# Designing a minibinder against a Mesorhizobium GFA family protein

The target is a GFA family protein from Mesorhizobium.

Target sequence: MAHDPIDTLGKATRHNMLVKAECSCGNVRYCRSADLMMVYGGGADPLKLKFDCSRCKPQITITLLEVHPEHLPKRLMIHKPMKIDGKIHWTTERFRG

Starting binder sequence: NLQIEENEDGTIYSGSMEIEGKKITVQLNYYDRKTGEPRIRTRTVTAKSKLEAYKIALRFLERNGYDEHARILRDLIKRLQ

This is the structural model for those sequences.
């Protein structure tokens, strides 16, 4: 059977994947697919999400990552959105698995 | 700071929230106790008013250590009062 592509946040969430957004200026942010799903919906394509960078015009590269401690930064911080009445507020938290 | 806590269903590793009008949706992400697989539990609460919804959400954020989000919500509550 062909492997089902992970082209929605719902699928990425079922695999507990991280969404890595890397700006050409070197800024890198990691988000949990589940957190993004709460804001953008389970049908949204994680690779087509729009991320802004305050330091440059966005040339953003998005990558889906499985959670493997050996392949992640030691003190990884997760960026978490919260949507309040149509406005998205961003905070950070330490990744704990 | 967010802390990972254990519960009946497994170890909670993250949570998120959405507020739309009077409705608060909370999503808890946990590892299933028996299988180790990631699971999601979602709960929705409808408050009597927008202010009440914000206060309910604030209590959740404070209880679970979401300090930055709690601060944002406190500021919003002040503007409604």
């Amino acid at each position: 059977m062909a492997h089902d592509p992970i082209d929605t946040l719902g699928k990425a969430t079922r695999h507990n994947m991280l969404v890595k957004a890397e700006c050409s200026c070197g800024n890198v942010r990691y988000c949990r697919s589940a957190d993004l799903m709460m804001v953008y919906g389970g049908g949204a394509d994680p690779l087509k999400l729009k991320f802004d960078c305050s330091r440059c015009k966005p040339q953003i590269t998005i990558t889906l990552l499985e959670v493997h401690p050996e392949h992640l930064p030691k003190r990884l911080m997760i960026h978490k959105p919260m949507k309040i009445d149509g406005k998205i507020h961003w905070t950070t938290e330490r990744f704990r698995g | 700071n967010l802390q990972i806590e254990e519960n009946e269903d497994g170890t909670i590793y993250s949570g998120s929230m959405e507020i739309e009008g009077k409705k608060i949706t909370v999503q808890l992400n946990y590892y299933d106790r028996k299988t180790g697989e990631p699971r999601i539990r979602t709960r929705t609460v409808t408050a009597k008013s927008k202010l009440e919804a914000y206060k309910i959400a604030l209590r959740f954020l404070e209880r679970n250590g979401y300090d930055e989000h709690a601060r944002i919500l406190r500021d919003l509550i002040k503007r409604l009062q």

Every structure and every verdict on binding here comes from computation, not experiment.

1. If tyrosine is put in place of the binder's Pro38, binding is predicted to be better. On the third strand, proline touches only the target's Asn16, while the larger ring also reaches Arg14. Elsewhere, binder Glu18 meets target Met38 and binder Asn29 hydrogen-bonds to target Asp35, although Tyr31 and Ile40 lose their contacts with the target. The ring's wider reach plausibly outweighs those losses. Tyr38 enters the working design.

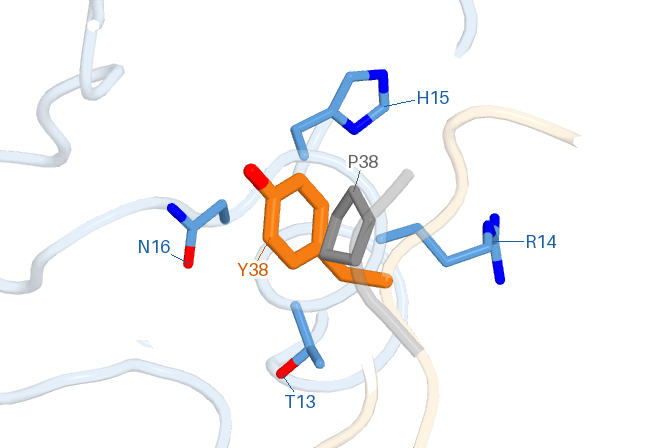
Tyrosine (orange) in place of Pro38 (gray), with target Thr13, Arg14, His15 and Asn16 (blue). Dashes in these pictures mark polar contacts in a single prediction; some don't hold up in repeat predictions, and the text doesn't count them.

2. For valine in place of the binder's Ile72, the predicted change in binding is negligible. Isoleucine, on the second helix, rests against the target's His89. Valine keeps that contact and also touches Met82, despite being a carbon smaller. Either branched hydrophobic side chain seems adequate, and the working design keeps Ile72.

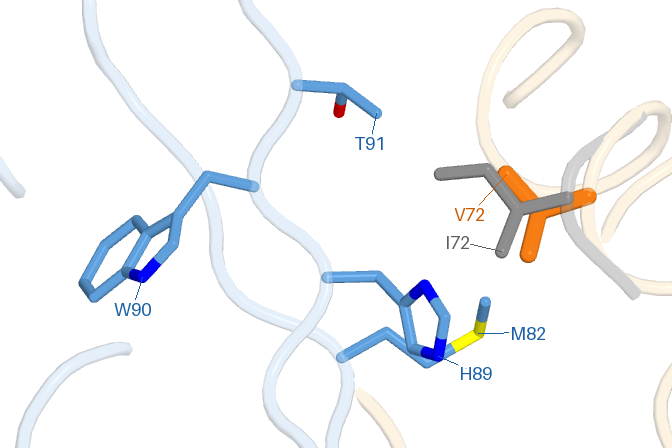
Valine in place of Ile72, with target Met82, His89, Trp90 and Thr91.

3. Introduced into the binder, proline in place of Glu20 gives a predicted affinity that is severely compromised. The glutamate ends the first strand near the target's Asp85, an unfavorable pairing of like charges. Proline removes the charge, but the complex can no longer be modelled reliably, so its contacts are unknown. Proline restricts the backbone and lacks an amide hydrogen, so it may distort the stretch where binder Ile19 and Gly21 hydrogen-bond to the target. Glu20 stays.

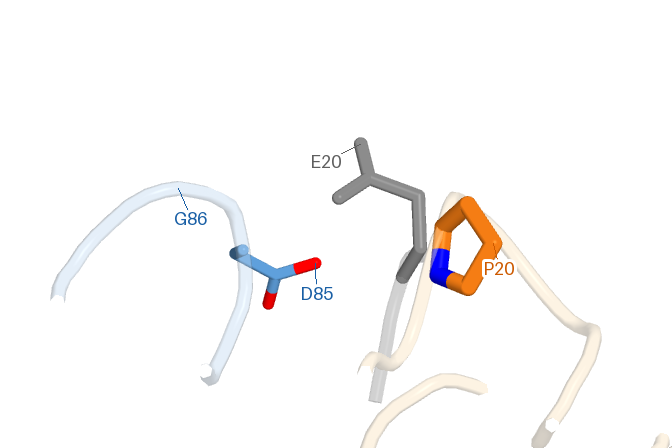
Proline in place of Glu20, laid onto the earlier design's pose, with target Asp85 and Gly86.

4. If the binder takes phenylalanine in place of Tyr38 and tyrosine in place of Leu61, binding is likely to be poorer, by prediction. Without the hydroxyl, residue 38 keeps the target's Asn16 but trades Arg14 for Thr13. Tyr61, on the first helix, touches target Met82 as leucine does. Binder Ile72 and Leu73 now meet that methionine while Met17 leaves it, and binder Ser14 loses its hydrogen bond to target Lys80. This candidate cannot separate the effects of its changes, and neither is kept.

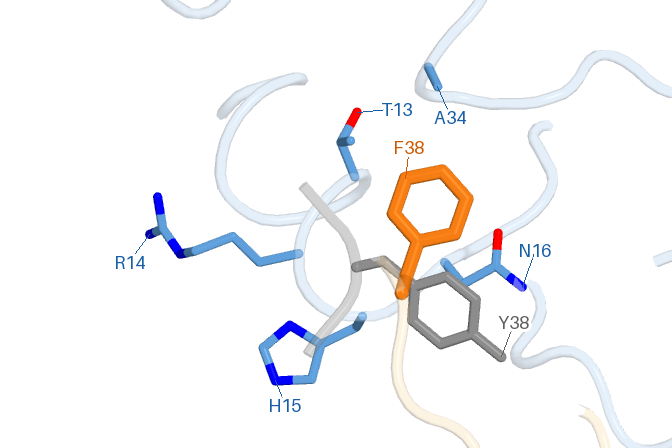
Phenylalanine in place of Tyr38, with target Thr13, Arg14, His15, Asn16 and Ala34.

5. For lysine in place of the binder's Tyr13, the predicted change in binding is an increase. In the working design, this first-strand tyrosine leans on the target's Arg32. Lysine hydrogen-bonds to Arg32 through its own backbone, and also reaches target Gly97 and bonds to its backbone. Gly97 ends the modelled chain, where a long, positively charged donor may be especially well suited. Binder Ser14 and Tyr66 gain hydrogen bonds to target Asp35 and Lys80, respectively, while binder Asn29 loses its bond to Asp35. Lys13 is carried forward.

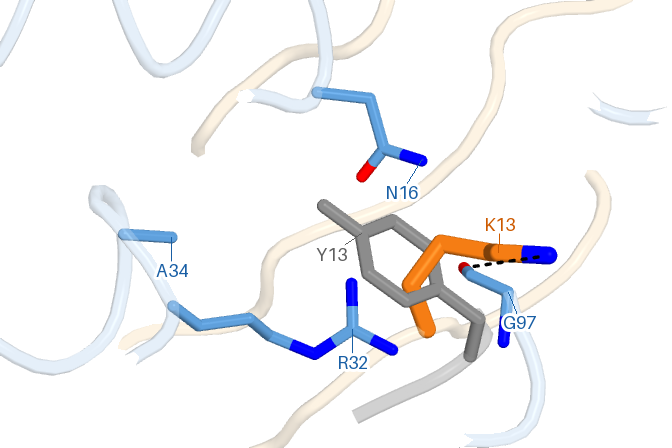
Lysine in place of Tyr13, with target Asn16, Arg32, Ala34 and Gly97.

6. Introduced into the binder, histidine in place of Glu68 leaves the predicted affinity about the same. Both side chains lie against the target's Thr91 from the second helix. Hydrogen bonds from binder Tyr66 to target Lys80 and from binder His69 to Thr91 disappear at little apparent cost. The negative charge seems dispensable here, but with no gain the working design keeps Glu68.

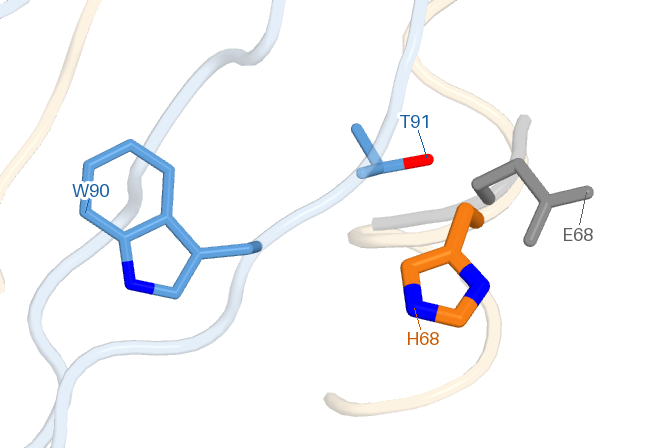
Histidine in place of Glu68, with target Trp90 and Thr91.

7. If methionine is put in place of the binder's Glu68, binding is expected to be comparable. Methionine is flexible like glutamate but nonpolar, and it preserves the contact with the target's Thr91. Binder Tyr66 again loses its hydrogen bond to target Lys80. Extra hydrophobicity seems to earn nothing at this spot, and Glu68 remains.

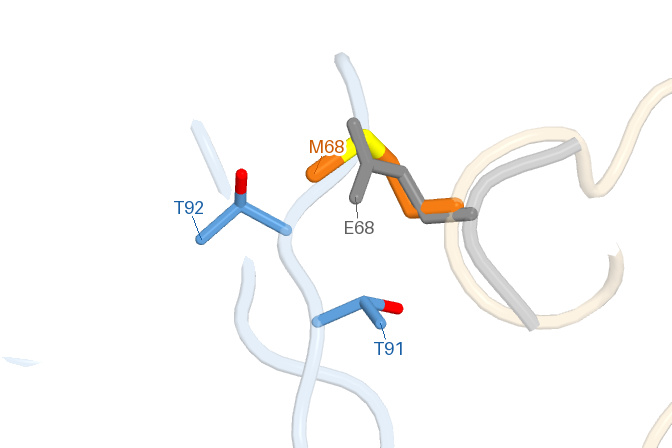
Methionine in place of Glu68, with target Thr91 and Thr92.

8. For leucine in place of the binder's Ile19, essentially no change in binding is predicted. This first-strand residue forms backbone-to-backbone hydrogen bonds with the target's Lys83 and Asp85 and sits against Ile84. Leucine does all of this too, and only the bond from binder Tyr66 to target Lys80 is lost. Much of the position's work is done by the main chain, which may explain why the side chain's branching matters little. Ile19 is retained.

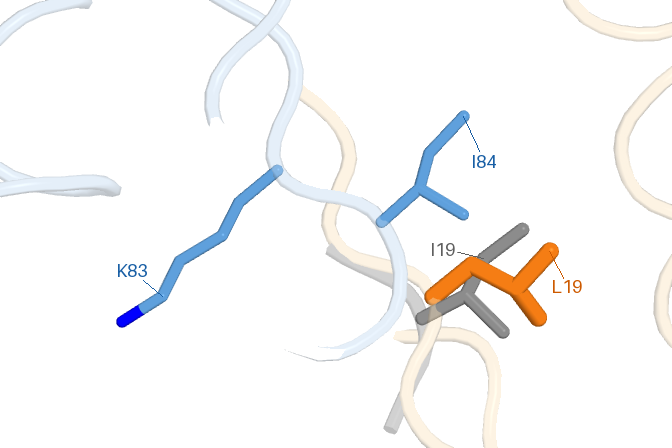
Leucine in place of Ile19, with target Lys83 and Ile84.

9. Introduced into the binder, asparagine in place of His69 gives a modelled affinity that is roughly conserved. From the second helix, histidine touches the target's Lys80, Met82 and Thr91, and hydrogen-bonds to Thr91 and to the backbones of Lys80 and His89. The smaller asparagine keeps only the Met82 and Thr91 interactions. Binder Ile72 gains contact with Met82 as Leu61 loses it, and binder Ser14 and Tyr66 no longer bond to Lys80. The contacts do not explain why so much can be lost so cheaply. His69 stays.

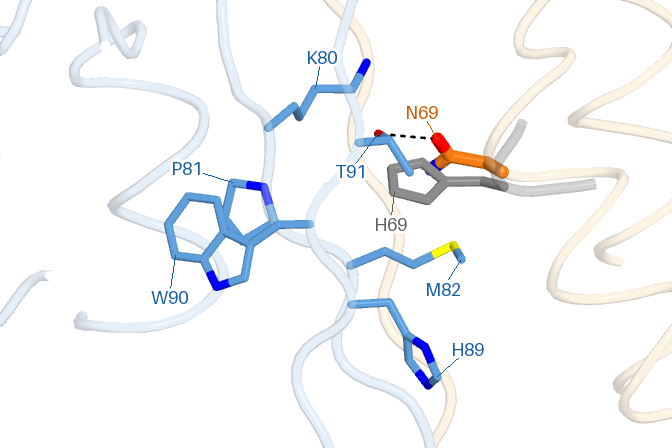
Asparagine in place of His69, with target Lys80, Pro81, Met82, His89, Trp90 and Thr91.

10. If phenylalanine is put in place of the binder's Leu61, binding is predicted to be poorer. The ring still touches the target's Met82, but binder Met17 loses that contact and binder Tyr66 comes away from target Lys80. Met17 also loses Met82 in candidate 4, which has tyrosine here. An aromatic ring at 61 may therefore crowd the residues gathered around the target's methionine. The working design keeps Leu61.

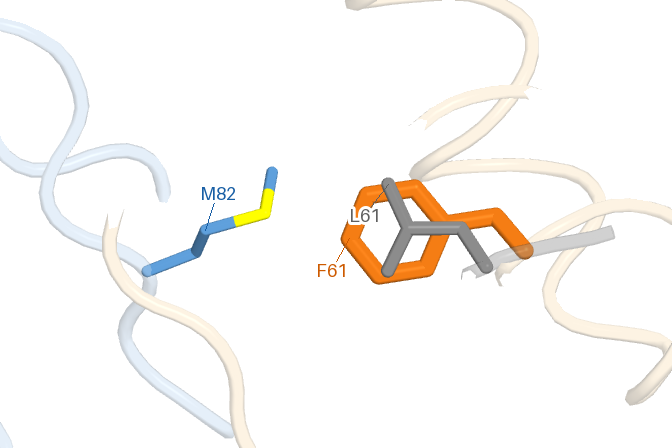
Phenylalanine in place of Leu61, with target Met82.

11. For valine in place of the binder's Ile19 together with glutamine in place of His69, the predicted change in binding is an increase. Valine preserves the backbone pairing with the target's Lys83 and Asp85 and the contact with Ile84. Glutamine rests on target Met82 and Thr91 without histidine's hydrogen bonds. Binder Ile72 gains Met82, Leu61 loses it, and Tyr66 parts from target Lys80. A better fit around Met82 is possible, but the contacts do not explain the gain, and this candidate alone credits neither change. Both enter the working design.

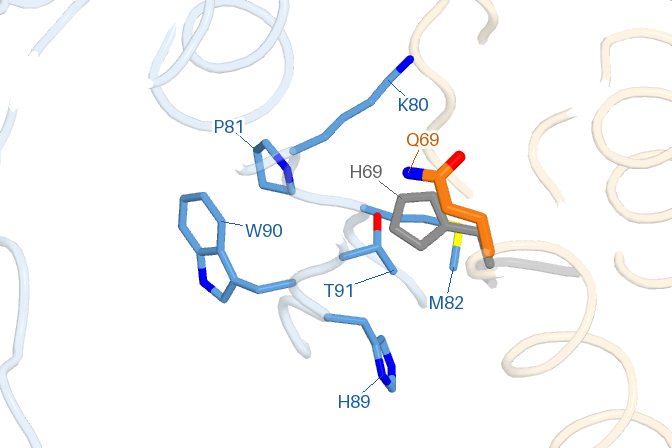
Glutamine in place of His69, with target Lys80, Pro81, Met82, His89, Trp90 and Thr91.

12. Introduced into the binder, phenylalanine in place of Ser16 gives a predicted affinity that is largely unchanged. This first-strand serine hydrogen-bonds to the target's Asp35 and touches Met38. The ring gives up the bond but spans Met38, Pro81 and Lys83, and binder Met17 gains a backbone pairing with Lys83. Binder Ser14 and Gln27, however, lose their hydrogen bonds to the target. New nonpolar contact appears to offset lost polar contact and no more, so Ser16 stays.

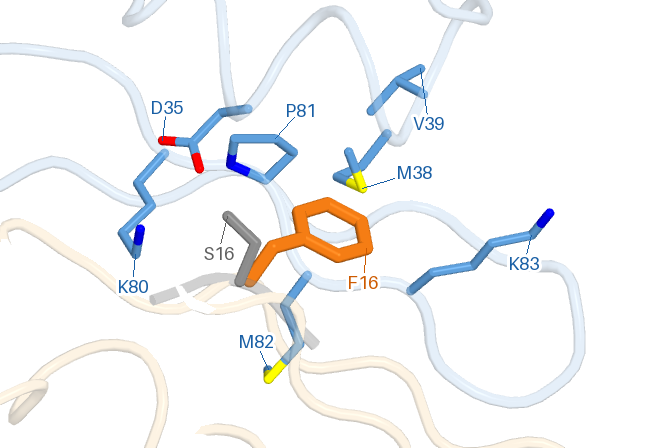
Phenylalanine in place of Ser16, with target Asp35, Met38, Val39, Lys80, Pro81, Met82 and Lys83.

13. If isoleucine is put in place of the binder's Val19, binding is expected to be comparable. The backbone bonds to the target's Lys83 and Asp85 and the contact with Ile84 all persist. This candidate undoes half of candidate 11 at no clear cost, which points to Gln69 as the main source of that gain. The working design keeps Val19.

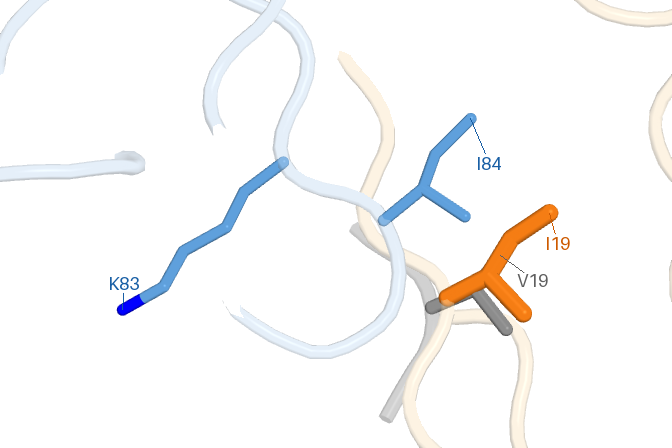
Isoleucine in place of Val19, with target Lys83 and Ile84.

14. For phenylalanine in place of the binder's Glu68, the predicted change in binding is a large decrease. Glutamate now touches the target's Thr91 and hydrogen-bonds to the backbone of Thr92, whereas the ring keeps only Thr91. Farther away, binder Lys13 and Ser14 lose their bonds to target Gly97 and Lys80, and binder Val19 leaves target Ile84. Histidine and methionine are tolerated in an earlier working design, so loss of charge is an unlikely explanation. The larger, rigid ring may instead shift how the whole binder sits. Glu68 is retained.

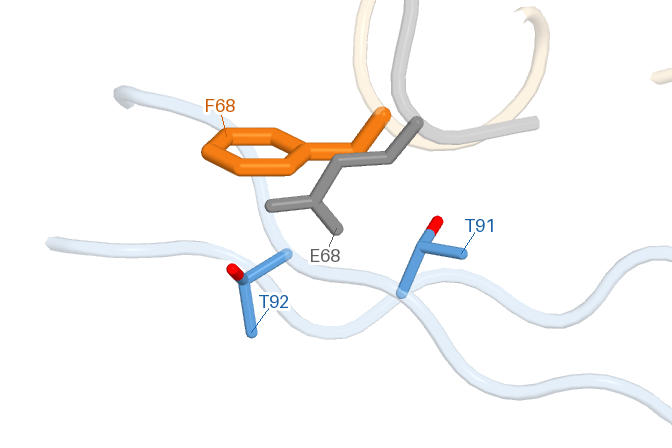
Phenylalanine in place of Glu68, with target Thr91 and Thr92.

15. Introduced into the binder, tyrosine in place of Lys13 gives a predicted affinity that is compromised. The hydrogen bond to the backbone of the target's Gly97 gives way to a ring lying against Arg32, and binder Ile40 loses target Thr13. This reversal agrees with candidate 5 and supports the inference that reaching Gly97 is worth more than covering Arg32. Lys13 stays.

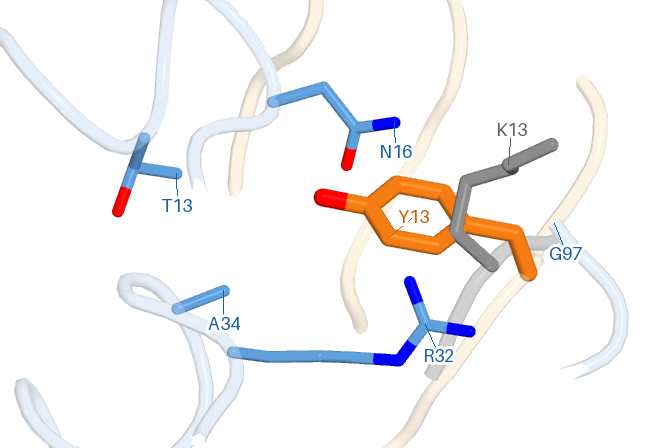
Tyrosine in place of Lys13, with target Thr13, Asn16, Arg32, Ala34 and Gly97.

16. If valine is put in place of the binder's Ile72, now with Gln69 nearby, binding is predicted to be comparable. Both side chains touch the target's Met82 and His89. Binder Gln69 gains contact with target Lys80, and binder Leu76 with His89, without evident benefit. As in candidate 2, the extra carbon seems unimportant, and Ile72 remains.

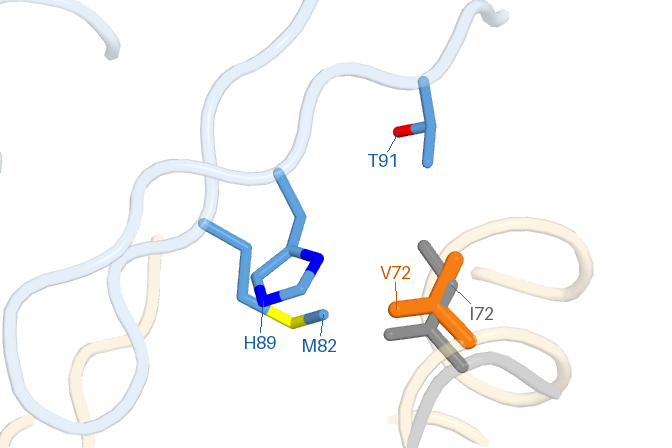
Valine in place of Ile72, with target Met82, His89 and Thr91.

17. For phenylalanine in place of the binder's Ser16 together with methionine in place of Gln27, the predicted change in binding is negligible. Phe16 trades the hydrogen bond to the target's Asp35 for a broad contact spanning Met38, Val39, Pro81 and Lys83. On the second strand, Met27 keeps glutamine's contact with Met38 but cannot replace its bond to the backbone of target Ala34. Binder Met17 again pairs with Lys83, and Ser14 again loses its hydrogen bonds. The exchange seems to balance, and neither change is adopted.

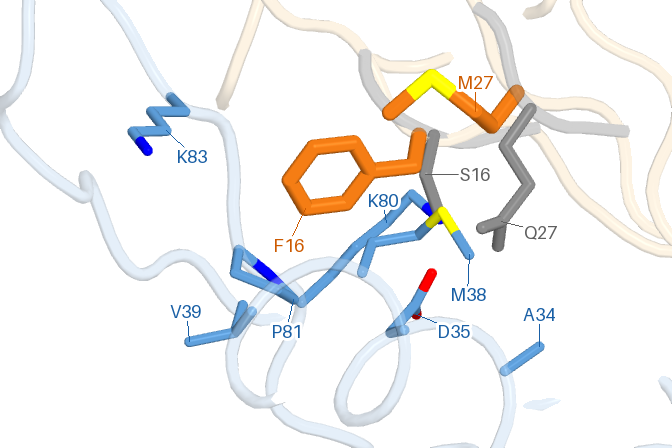
Phenylalanine in place of Ser16 and methionine in place of Gln27, with target Ala34, Asp35, Met38, Val39, Lys80, Pro81 and Lys83.

18. Introduced into the binder alone, methionine in place of Gln27 gives a modelled affinity that is about conserved. The bond to the backbone of the target's Ala34 goes, but the side chain now touches Met37 as well as Met38. Binder Met17 also gains its backbone pairing with target Lys83. A surface of methionines suits a nonpolar partner, which plausibly compensates for the missing bond. Gln27 stays.

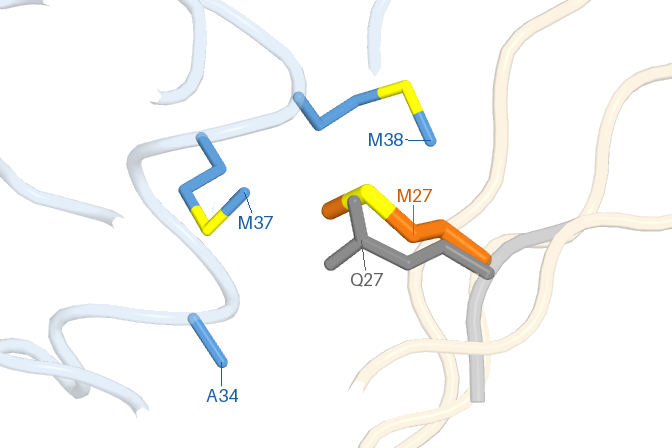
Methionine in place of Gln27, with target Ala34, Met37 and Met38.

19. If isoleucine is put in place of the binder's Leu76, binding is expected to be comparable. Leucine, late in the second helix, sits against the target's Ile84, whereas isoleucine only grazes Ile84 and His89. The looser contact costs little, perhaps because binder Val19 and Tyr54 also cover Ile84. The working design keeps Leu76.

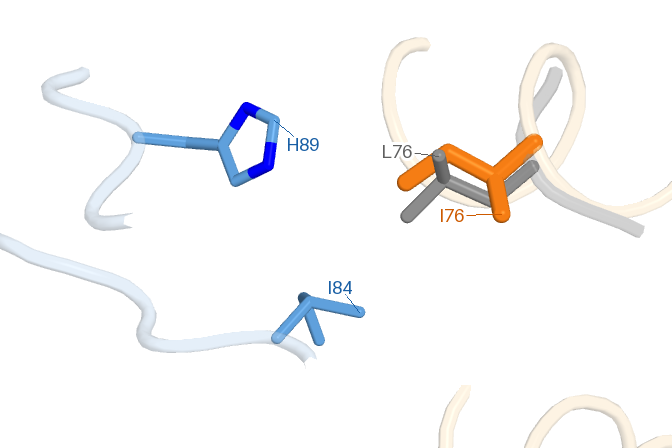
Isoleucine in place of Leu76, with target Ile84 and His89.

The best design overall is candidate 11, which differs from the start by Lys13, Val19, Tyr38 and Gln69. It is predicted to bind far better than the starting binder, and its interface is modelled with confidence.

Final binder sequence: NLQIEENEDGTIKSGSMEVEGKKITVQLNYYDRKTGEYRIRTRTVTAKSKLEAYKIALRFLERNGYDEQARILRDLIKRLQ

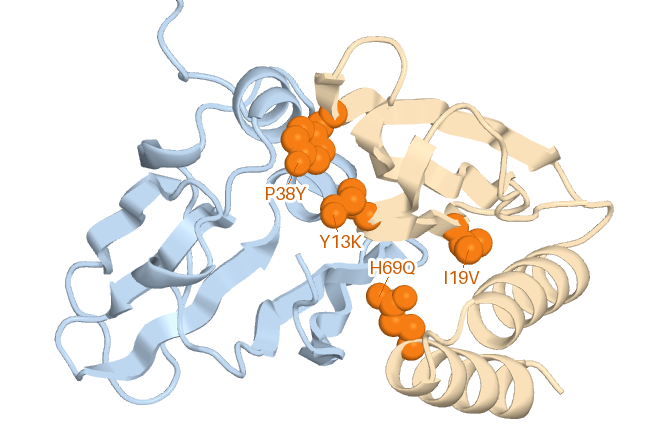
The whole final complex, with the target in pale blue, the binder in pale orange and the side chains that differ from the start as orange spheres.

The predictions favor a binder whose first strand lies along the target's Lys80 to Asp85, with backbone pairing at position 19 and an aliphatic side chain there against Ile84. Valine, isoleucine and leucine all serve. Binder Gly21, Lys50 and Tyr54 engage target Asp85, although their importance is untested.

Around the target's Met82, His89 and Thr91, the predictions favor side chains of moderate size: glutamine at binder position 69, isoleucine or valine at 72, and leucine at 61. At the other end of the interface, they favor lysine at 13, reaching target Gly97, and tyrosine at 38, against target Arg14, His15 and Asn16. Near target Met38, binder positions 16 and 27 accept either the original hydrogen-bonding residues or larger nonpolar ones, with no clear advantage to either.

The changes to avoid, by these predictions, are proline at 20, phenylalanine at 68, a return to tyrosine at 13, and phenylalanine or probably tyrosine at 61.